Engineer: The target is the plasmid replication initiator RepA, from Enterobacteriaceae.

Target sequence: MSLHPFYVQKRTYAGRKYAFRPEKQRLLDAIWPVLVSFSDAGTHTVGMSVSRLAREISPKDSKGKVIPELEVTVSRLSRLLAEQVRFGVLGVSEETLWDRETRQRLPRYVWITPAGWQMLGVDMVKLHEQQQKRLRESEIRQQLIREGVLREDEDISVHAARKSWYLQGRQDA

Starting minibinder: HSKARRRPLLAELLALQLESLEENYEWKEEQFERIKEHLRKNGGSPDDIEQFERIFRRFEKEAREAIQEVKELLEELEKQ

Structure prediction before any mutation:
């Protein structure tokens, strides 16, 4: 990903003249599969906190534990994400919010921009079609709620399917 | 009347959700293959490729479970 011609163009457009060091290139190439895997094509949001993302990309031993000397810190990852935002391939919320009900700061949200999807070589027509289907789903759900068929808090398989795909998007305290 | 439309709309919602889940899985599988090929072509290490495959296998397992749950709900709805 870090050497993709479109990515090189975005990096240069943002003012970086030189290629990254090999270790940084490997880190960038490791991040994008994780971002894609946990993204929702219809909303473009990545349902994962920066802390969880750092754990997911950190190398692991045979028992699945992060190798401490190879750990990717939240601080390093945050700087890397800020750079991707400057390149215009990611978006991130400007600040965490205090949630009074859970008494926690809400995690920053990361999303893949249209330029980010183009870098990945995604069929933009298919992506748009999936977005339209998500809008139709939302319309139907709202109609069913208005008609008393669903309650706003009703757990159906749609919610279970979403929860299964995006559970890691919550803050990891 | 709204009562006469309730069950068909719920079936339509579940059918759309199933279609979305299946298309999202297929699309992500395609992206994973593109990323792996890009890494091979540009000197990505075998360890990086193996890590991508582990990530995809976890996603694949979760997606298959979600798809099966929606299918079972659709079947249950059609019996009623």
């Amino acid at each position: 990903m870090s050497l993709h011609p479109f990515y090189v163009q975005k990096r240069t457009y943002a003012g970086r003249k030189y290629a990254f060091r090999p270790e940084k290139q490997r880190l960038l190439d490791a991040i994008w599969p994780v971002l894609v895997s946990f993204s929702d094509a219809g909303t473009h949001t990545v349902g994962m906190s920066v802390s969880r993302l750092a754990r997911e990309i950190s190398p692991k031993d045979s028992k699945g534990k992060v190798i401490p000397e190879l750990e990717v810190t939240v601080s390093r990852l945050s700087r890397l994400l800020a750079e991707q935002v400057r390149f215009g391939v990611l978006g991130v919320s400007e600040e965490t919010l205090w949630d009074r009900e859970t008494r926690q700061r809400l995690p920053r949200y990361v999303w893949i921009t249209p330029a980010g999807w183009q870098m990945l070589g995604v069929d933009m027509v298919k992506l748009h079609e999936q977005q339209q289907k998500r809008l139709r789903e939302s319309e139907i759900r709202q109609q069913l709620i208005r008609e008393g068929v669903l309650r706003e808090d009703e757990d159906i398989s749609v919610h279970a399917a979403r929860k299964s795909w995006y559970l890691q998007g919550r803050q990891d305290a | 009347h709204s009562k006469a439309r309730r069950r068909p709309l719920l079936a339509e919602l579940l059918a759309l959700q199933l279609e979305s889940l299946e298309e999202n899985y297929e699309w992500k599988e395609e992206q994973f293959e593109r990323i792996k090929e890009h890494l091979r072509k540009n000197g990505g290490s075998p360890d990086d490729i193996e890590q991508f495959e582990r990530i995809f296998r976890r996603f694949e397992k979760e997606a298959r479970e979600a798809i099966q749950e929606v299918k079972e709900l659709l079947e249950e709805l059609e019996k009623q």

Analyst: All structures and binding outcomes here are computed predictions, not measurements.

Engineer: Does the binder mutation L73→F cost us any predicted binding?

Analyst: No cost; it holds. On helix 2, L73 has no steady target contact, while phenylalanine reaches RepA's V158, A161, R162 and W165. The extra contact brings no clear benefit, so the starting design remains the parent sequence.

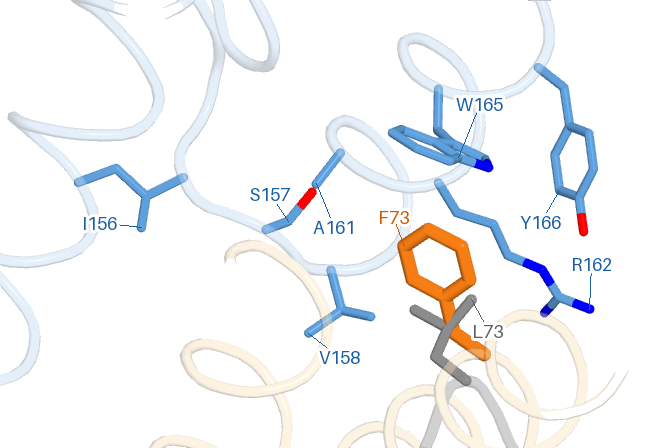
L73→F near RepA's V158, R162 and W165, with the old side chain gray, the new one orange and target residues blue. Only one of the repeated predictions is pictured each time, with dashes for its possible hydrogen bonds; the text counts only contacts that most of the models share.

Engineer: If I35→F were the only difference, would binding remain the same?

Analyst: No, it is predicted to increase greatly. On helix 1, I35 touches only RepA's P33, while phenylalanine also reaches M1, V36 and L120. The larger ring probably fills this hydrophobic patch better. F35 joins the parent sequence.

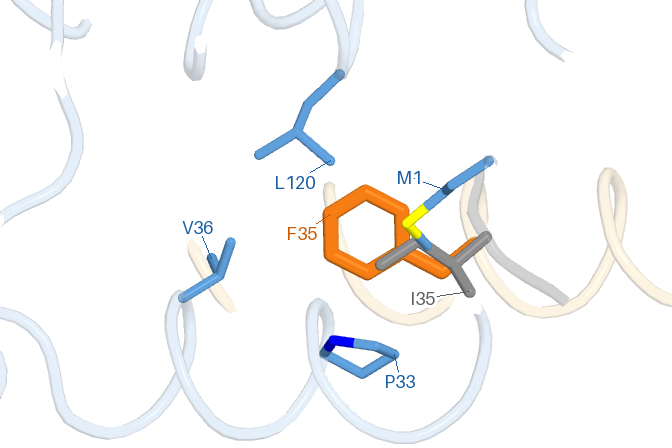
I35→F beside RepA's M1, P33, V36 and L120.

Engineer: Is the variant with L10→F, L16→M, K28→A and F59→L predicted to bind more strongly?

Analyst: No, it appears far weaker and cannot be placed reliably. In the parent sequence, which we keep, K28 hydrogen-bonds to RepA's backbone at S37 and S39. Alanine cannot, but the other mutations alter hydrophobic contacts and may share the blame.

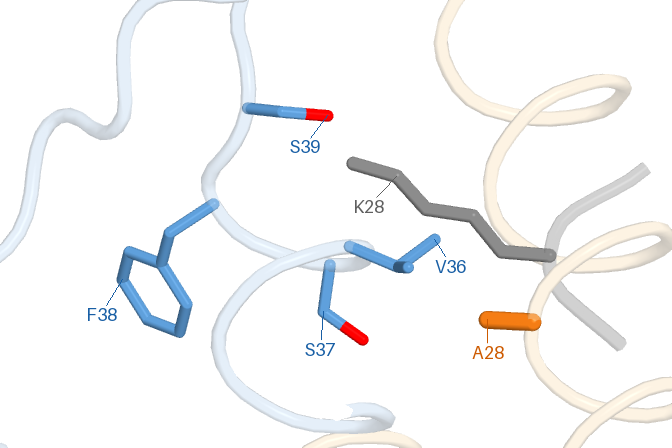
K28→A beside RepA's V36, S37 and S39.

Engineer: With H1→Y, L9→V, L13→H and K28→M, would you call the binder stronger or weaker?

Analyst: Much weaker in the prediction, with no dependable binding position, so we discard it. Binder L9 lies against RepA's Q143 and L144, and binder L13 against its E137, I140 and L144. Smaller or more polar replacements may loosen that packing, and methionine lacks lysine's hydrogen-bonding tip.

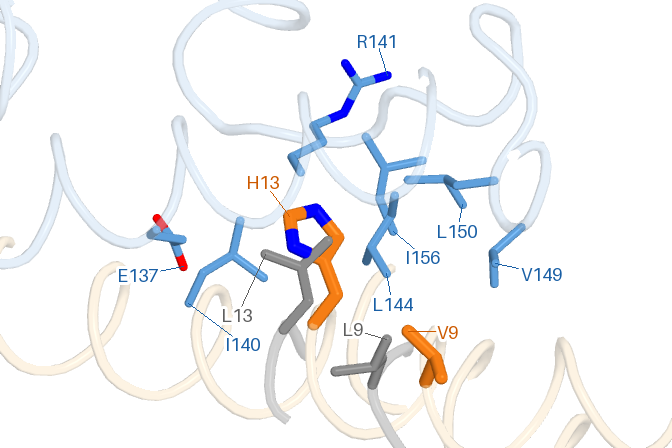
L13→H and L9→V near RepA's E137, I140 and L144.

Engineer: What's the likely effect of L13→E, K28→L, F35→M and E69→R?

Analyst: Likely a large loss in binding, so the parent sequence stays. No convincing complex emerges. This step would put a negative charge near RepA's E137 and remove both the binder's K28 hydrogen bonds and its F35 ring. Any of these could contribute.

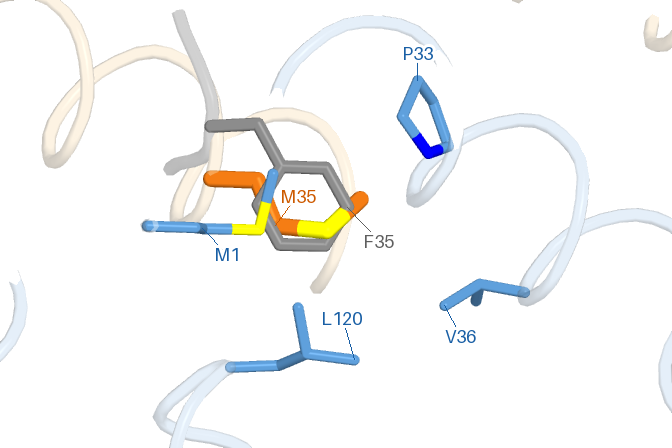
F35→M beside RepA's M1, P33, V36 and L120.

Engineer: Do K3→R, R6→K, Q31→I and D48→N cost us anything?

Analyst: No, they bring a large predicted gain, and all enter the parent sequence. Binder R3 finds RepA's W165, where K3 has no steady partner. Binder K6 forms a salt bridge with target E147, replacing a backbone hydrogen bond. Where Q31 only grazes RepA's V122, isoleucine nestles against its hydrophobic V36, W117 and L120. Binder N48 turns a glancing contact with target R26 into a backbone hydrogen bond. The binder also shifts, and no single mutation can take the credit.

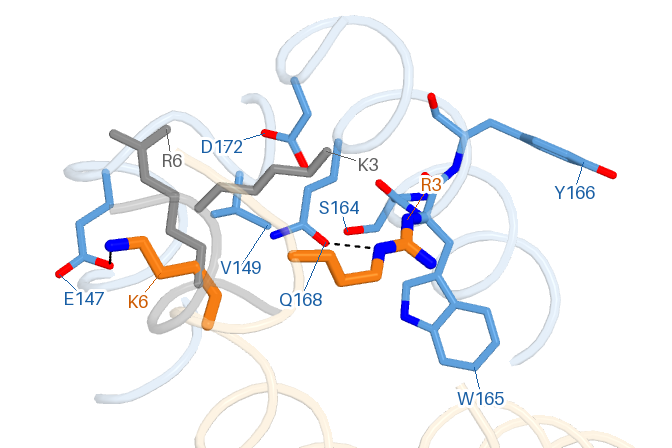
R6→K and K3→R near RepA's E147, V149 and W165.

Engineer: If L13→R, L39→H, S45→W and A66→F were the only differences, would binding remain the same?

Analyst: No, it is expected to fall sharply, so we drop them. Binder L13 and L39 rest against RepA's E137 and D29 respectively, while the small S45 and A66 just brush the target. Added bulk or polarity may fit poorly, but without a reliable structure the cause is uncertain.

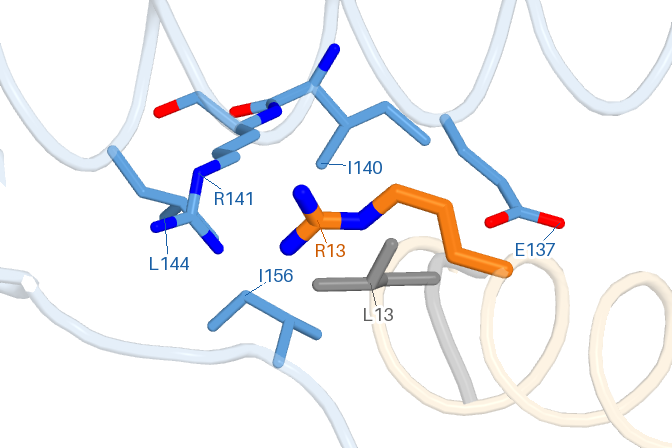
L13→R, laid onto the parent sequence's pose, near RepA's E137, I140 and R141.

Engineer: Is the Q80→M variant predicted to bind more strongly?

Analyst: No, it appears comparable. Neither side chain at the binder's C-terminus holds a contact with RepA, and we keep Q80.

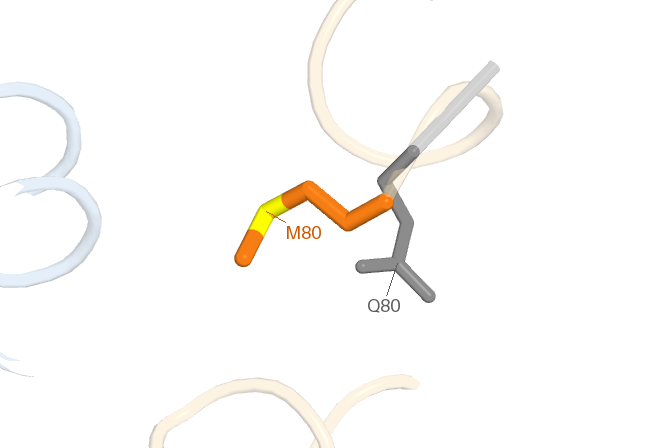
Q80→M, with no target residue close enough to draw.

Engineer: Would L13→I, N24→Y, I31→F and H38→T make a stronger or weaker binder?

Analyst: A far weaker one, as modelled, with no trustworthy placement. Binder N24 hydrogen-bonds to RepA's Q130 and A41 backbone, and binder H38 to its H4 and D29. The replacements may break these bonds or crowd the interface. The parent sequence stands.

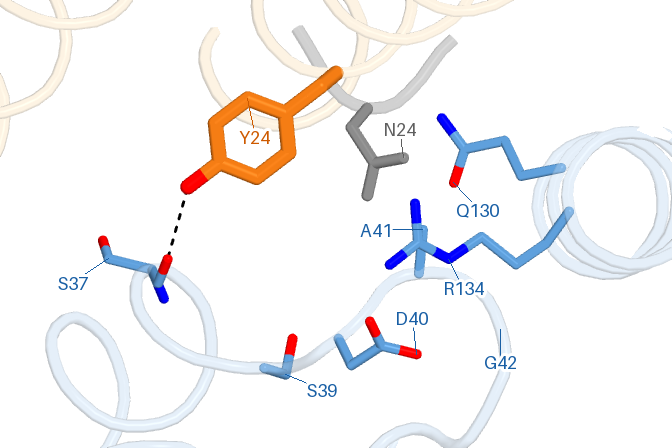
N24→Y near RepA's A41, Q130 and R134.

Engineer: What's the likely effect of L10→I, S20→D, K28→N and E69→K?

Analyst: Likely a large loss, so none is kept. Binder I10 still touches RepA's L144, but binder D20 brings a like charge near target E137. Binder N28 loses the backbone bonds to target V36 and S39, and reversing the charge at position 69 removes a salt bridge to target R162. This step cannot separate those effects.

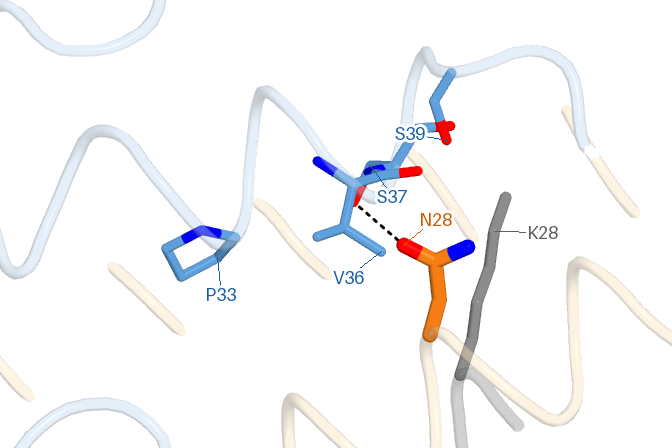
K28→N near RepA's P33, V36, S37 and S39.

Engineer: Do H1→S, F32→Y, F52→H and L73→V cost us any binding?

Analyst: No cost; predicted binding holds. Binder Y32 still lies against RepA's P33 and V36 and adds hydrogen bonds to its backbone at P33 and S37. Meanwhile, binder H52 loosens on target P33, and binder V73 loses target R162. Gains and losses may cancel, and the parent sequence is unchanged.

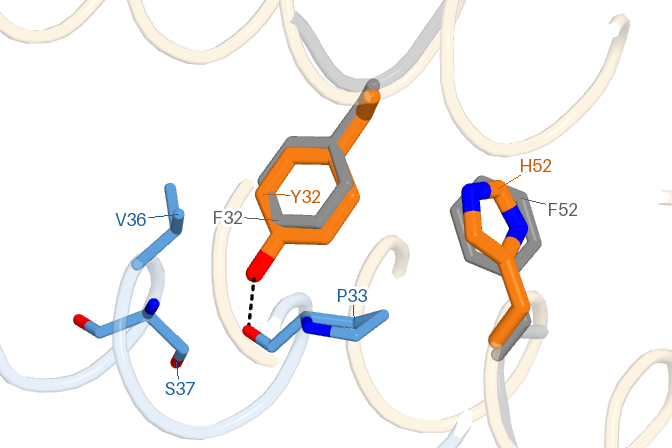
F32→Y and F52→H near RepA's P33, V36 and S37.

Engineer: If H38→R were the only difference, would binding remain the same?

Analyst: No, computed binding drops steeply. Histidine hydrogen-bonds to RepA's H4 and D29, whereas arginine only leans on its M1. A positive charge might seem suited to that aspartate, but histidine's shorter reach and ring geometry probably matter more. We keep H38.

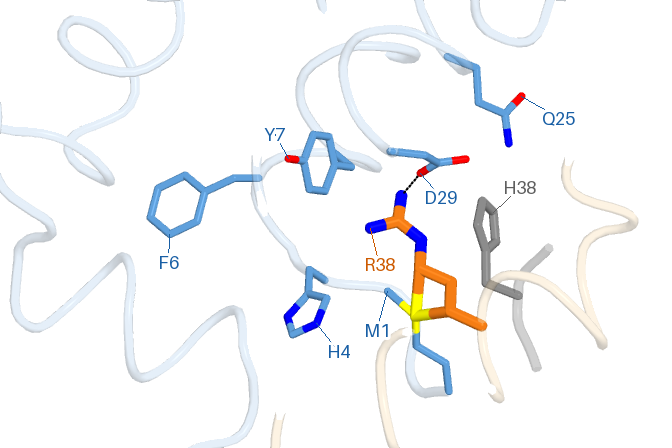
H38→R near RepA's M1, H4 and D29.

Engineer: Is the L77→M variant predicted to bind more strongly?

Analyst: No, it looks about the same. Near the end of helix 2, either hydrophobic side chain rests on RepA's W165. L77 stays.

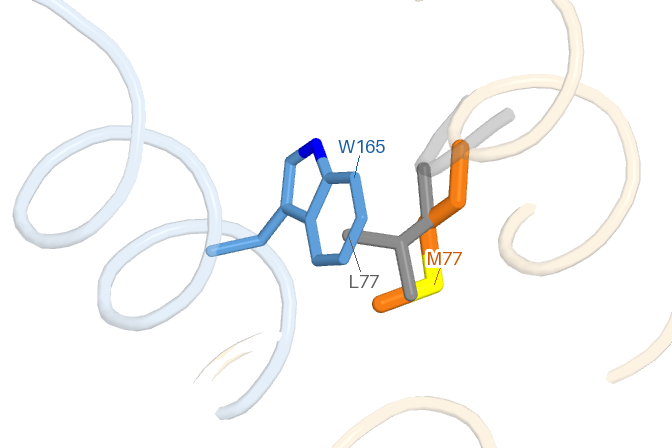
L77→M beside RepA's W165.

Engineer: With L14→P, L21→Y, N48→S and Q51→S, is the result stronger or weaker?

Analyst: Predicted to be much weaker, so we set it aside. The serines lose the hydrogen bonds that binder N48 and Q51 make to RepA's backbone at R26 and A30, and the binder shifts. Its positions 14 and 21 have little or no target contact either way, though proline could distort helix 1.

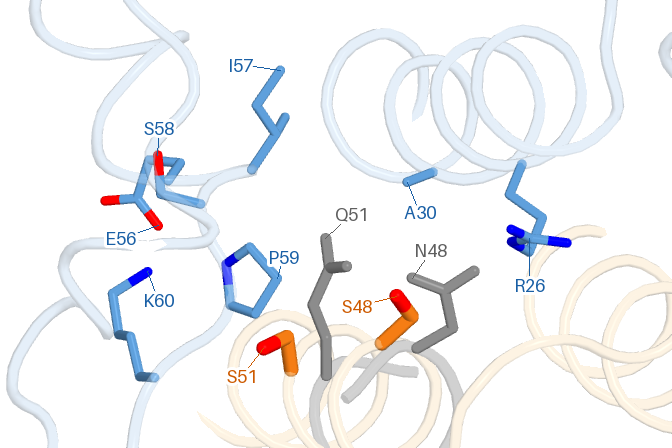
Q51→S and N48→S near RepA's R26, A30 and P59.

Engineer: What's the likely effect of K28→N alone?

Analyst: Likely a large loss in binding. Lysine hydrogen-bonds to RepA's backbone at V36, S37 and S39. Asparagine keeps only the S37 bond, probably because it is shorter and uncharged, and nearby binder N24 loses its hydrogen bonds too. This mutation is damaging even without its earlier companions, so K28 stays.

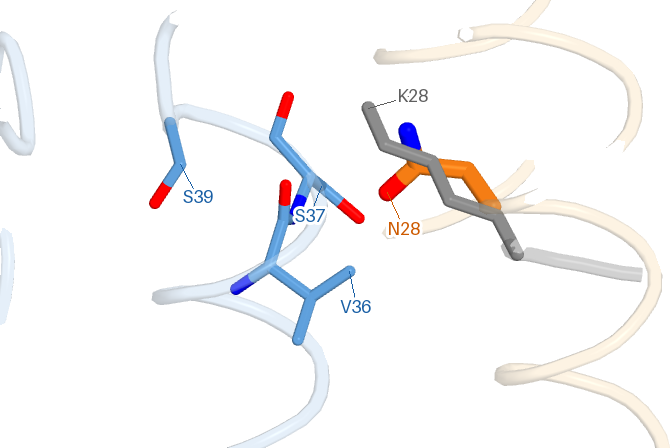
K28→N beside RepA's V36, S37 and S39.

Engineer: Does E23→D cost us anything?

Analyst: No, modelled binding holds. Aspartate gives up the hydrogen bond to RepA's Q130 but preserves the salt bridge to its K133. The parent sequence retains E23.

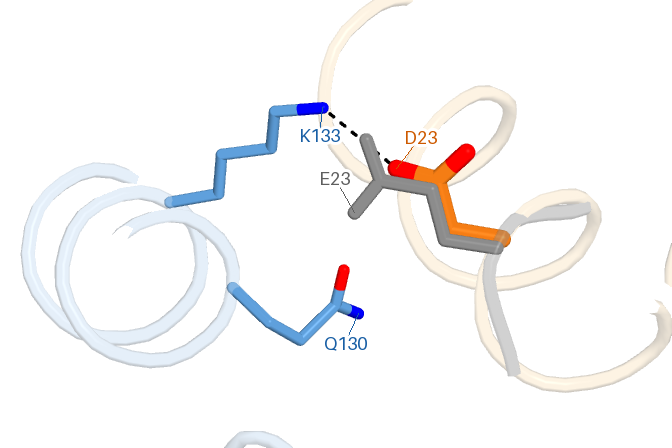
E23→D beside RepA's Q130 and K133.

Engineer: If W27→M were the only difference, would binding remain the same?

Analyst: Yes, it is expected to stay about level. Methionine keeps contact with RepA's A41 and V122, loses K126, L127 and Q130, and picks up W117. A flexible hydrophobic side chain seems sufficient, but without a gain we keep W27.

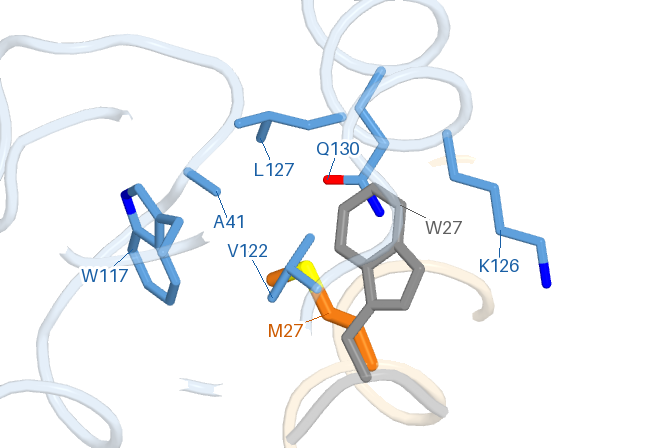
W27→M among RepA's A41, W117, V122 and L127.

Engineer: Is the E23→R variant predicted to bind more strongly?

Analyst: No, it appears comparable and is not carried forward. Arginine lies against RepA's Q130 and forfeits the salt bridge to its K133. Tolerance of a reversed charge suggests that bridge is dispensable, though a new hydrogen bond from binder Q17 to target E137 may compensate.

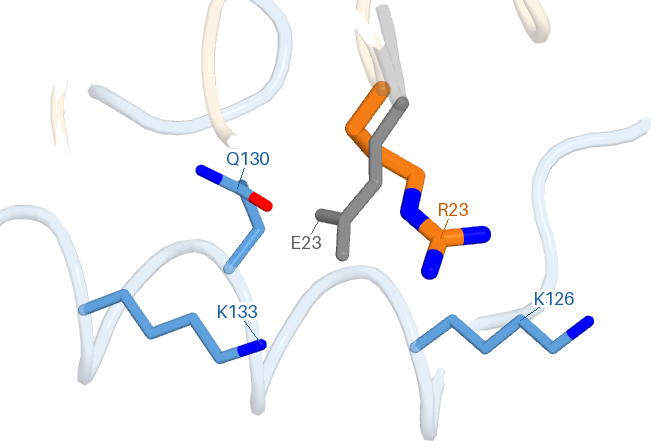
E23→R near RepA's K126, Q130 and K133.

Engineer: Which design is best overall?

Analyst: The one carrying K3→R, R6→K, Q31→I, I35→F and D48→N, predicted to bind far more strongly than the start.

Final sequence: HSRARKRPLLAELLALQLESLEENYEWKEEIFERFKEHLRKNGGSPDNIEQFERIFRRFEKEAREAIQEVKELLEELEKQ

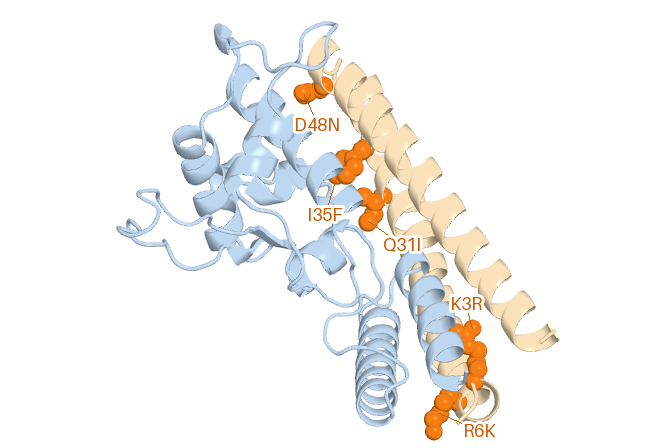
The final complex, with RepA pale blue, the binder pale orange and side chains that differ from the start as orange spheres.

Engineer: What does this target want from a binder?

Analyst: The predictions favor a hydrophobic face on helix 1 against RepA's W32, P33, V36, W117 and L120. Phenylalanine at binder position 35 helps on its own, while I31 is supported only together with R3, K6 and N48. They also favor well-placed hydrogen bonds: lysine at 28 reaching RepA's backbone at V36, S37 and S39, and histidine at 38 meeting its H4 and D29. Binder positions 23, 27, 73, 77 and 80 tolerate the replacements tried.

The predictions argue most directly against K28→N and H38→R. Replacing the binder's L13, putting an acid near RepA's E137, shortening the binder's N48 and Q51, and placing proline within helix 1 also look risky, though that evidence comes only from combined mutations.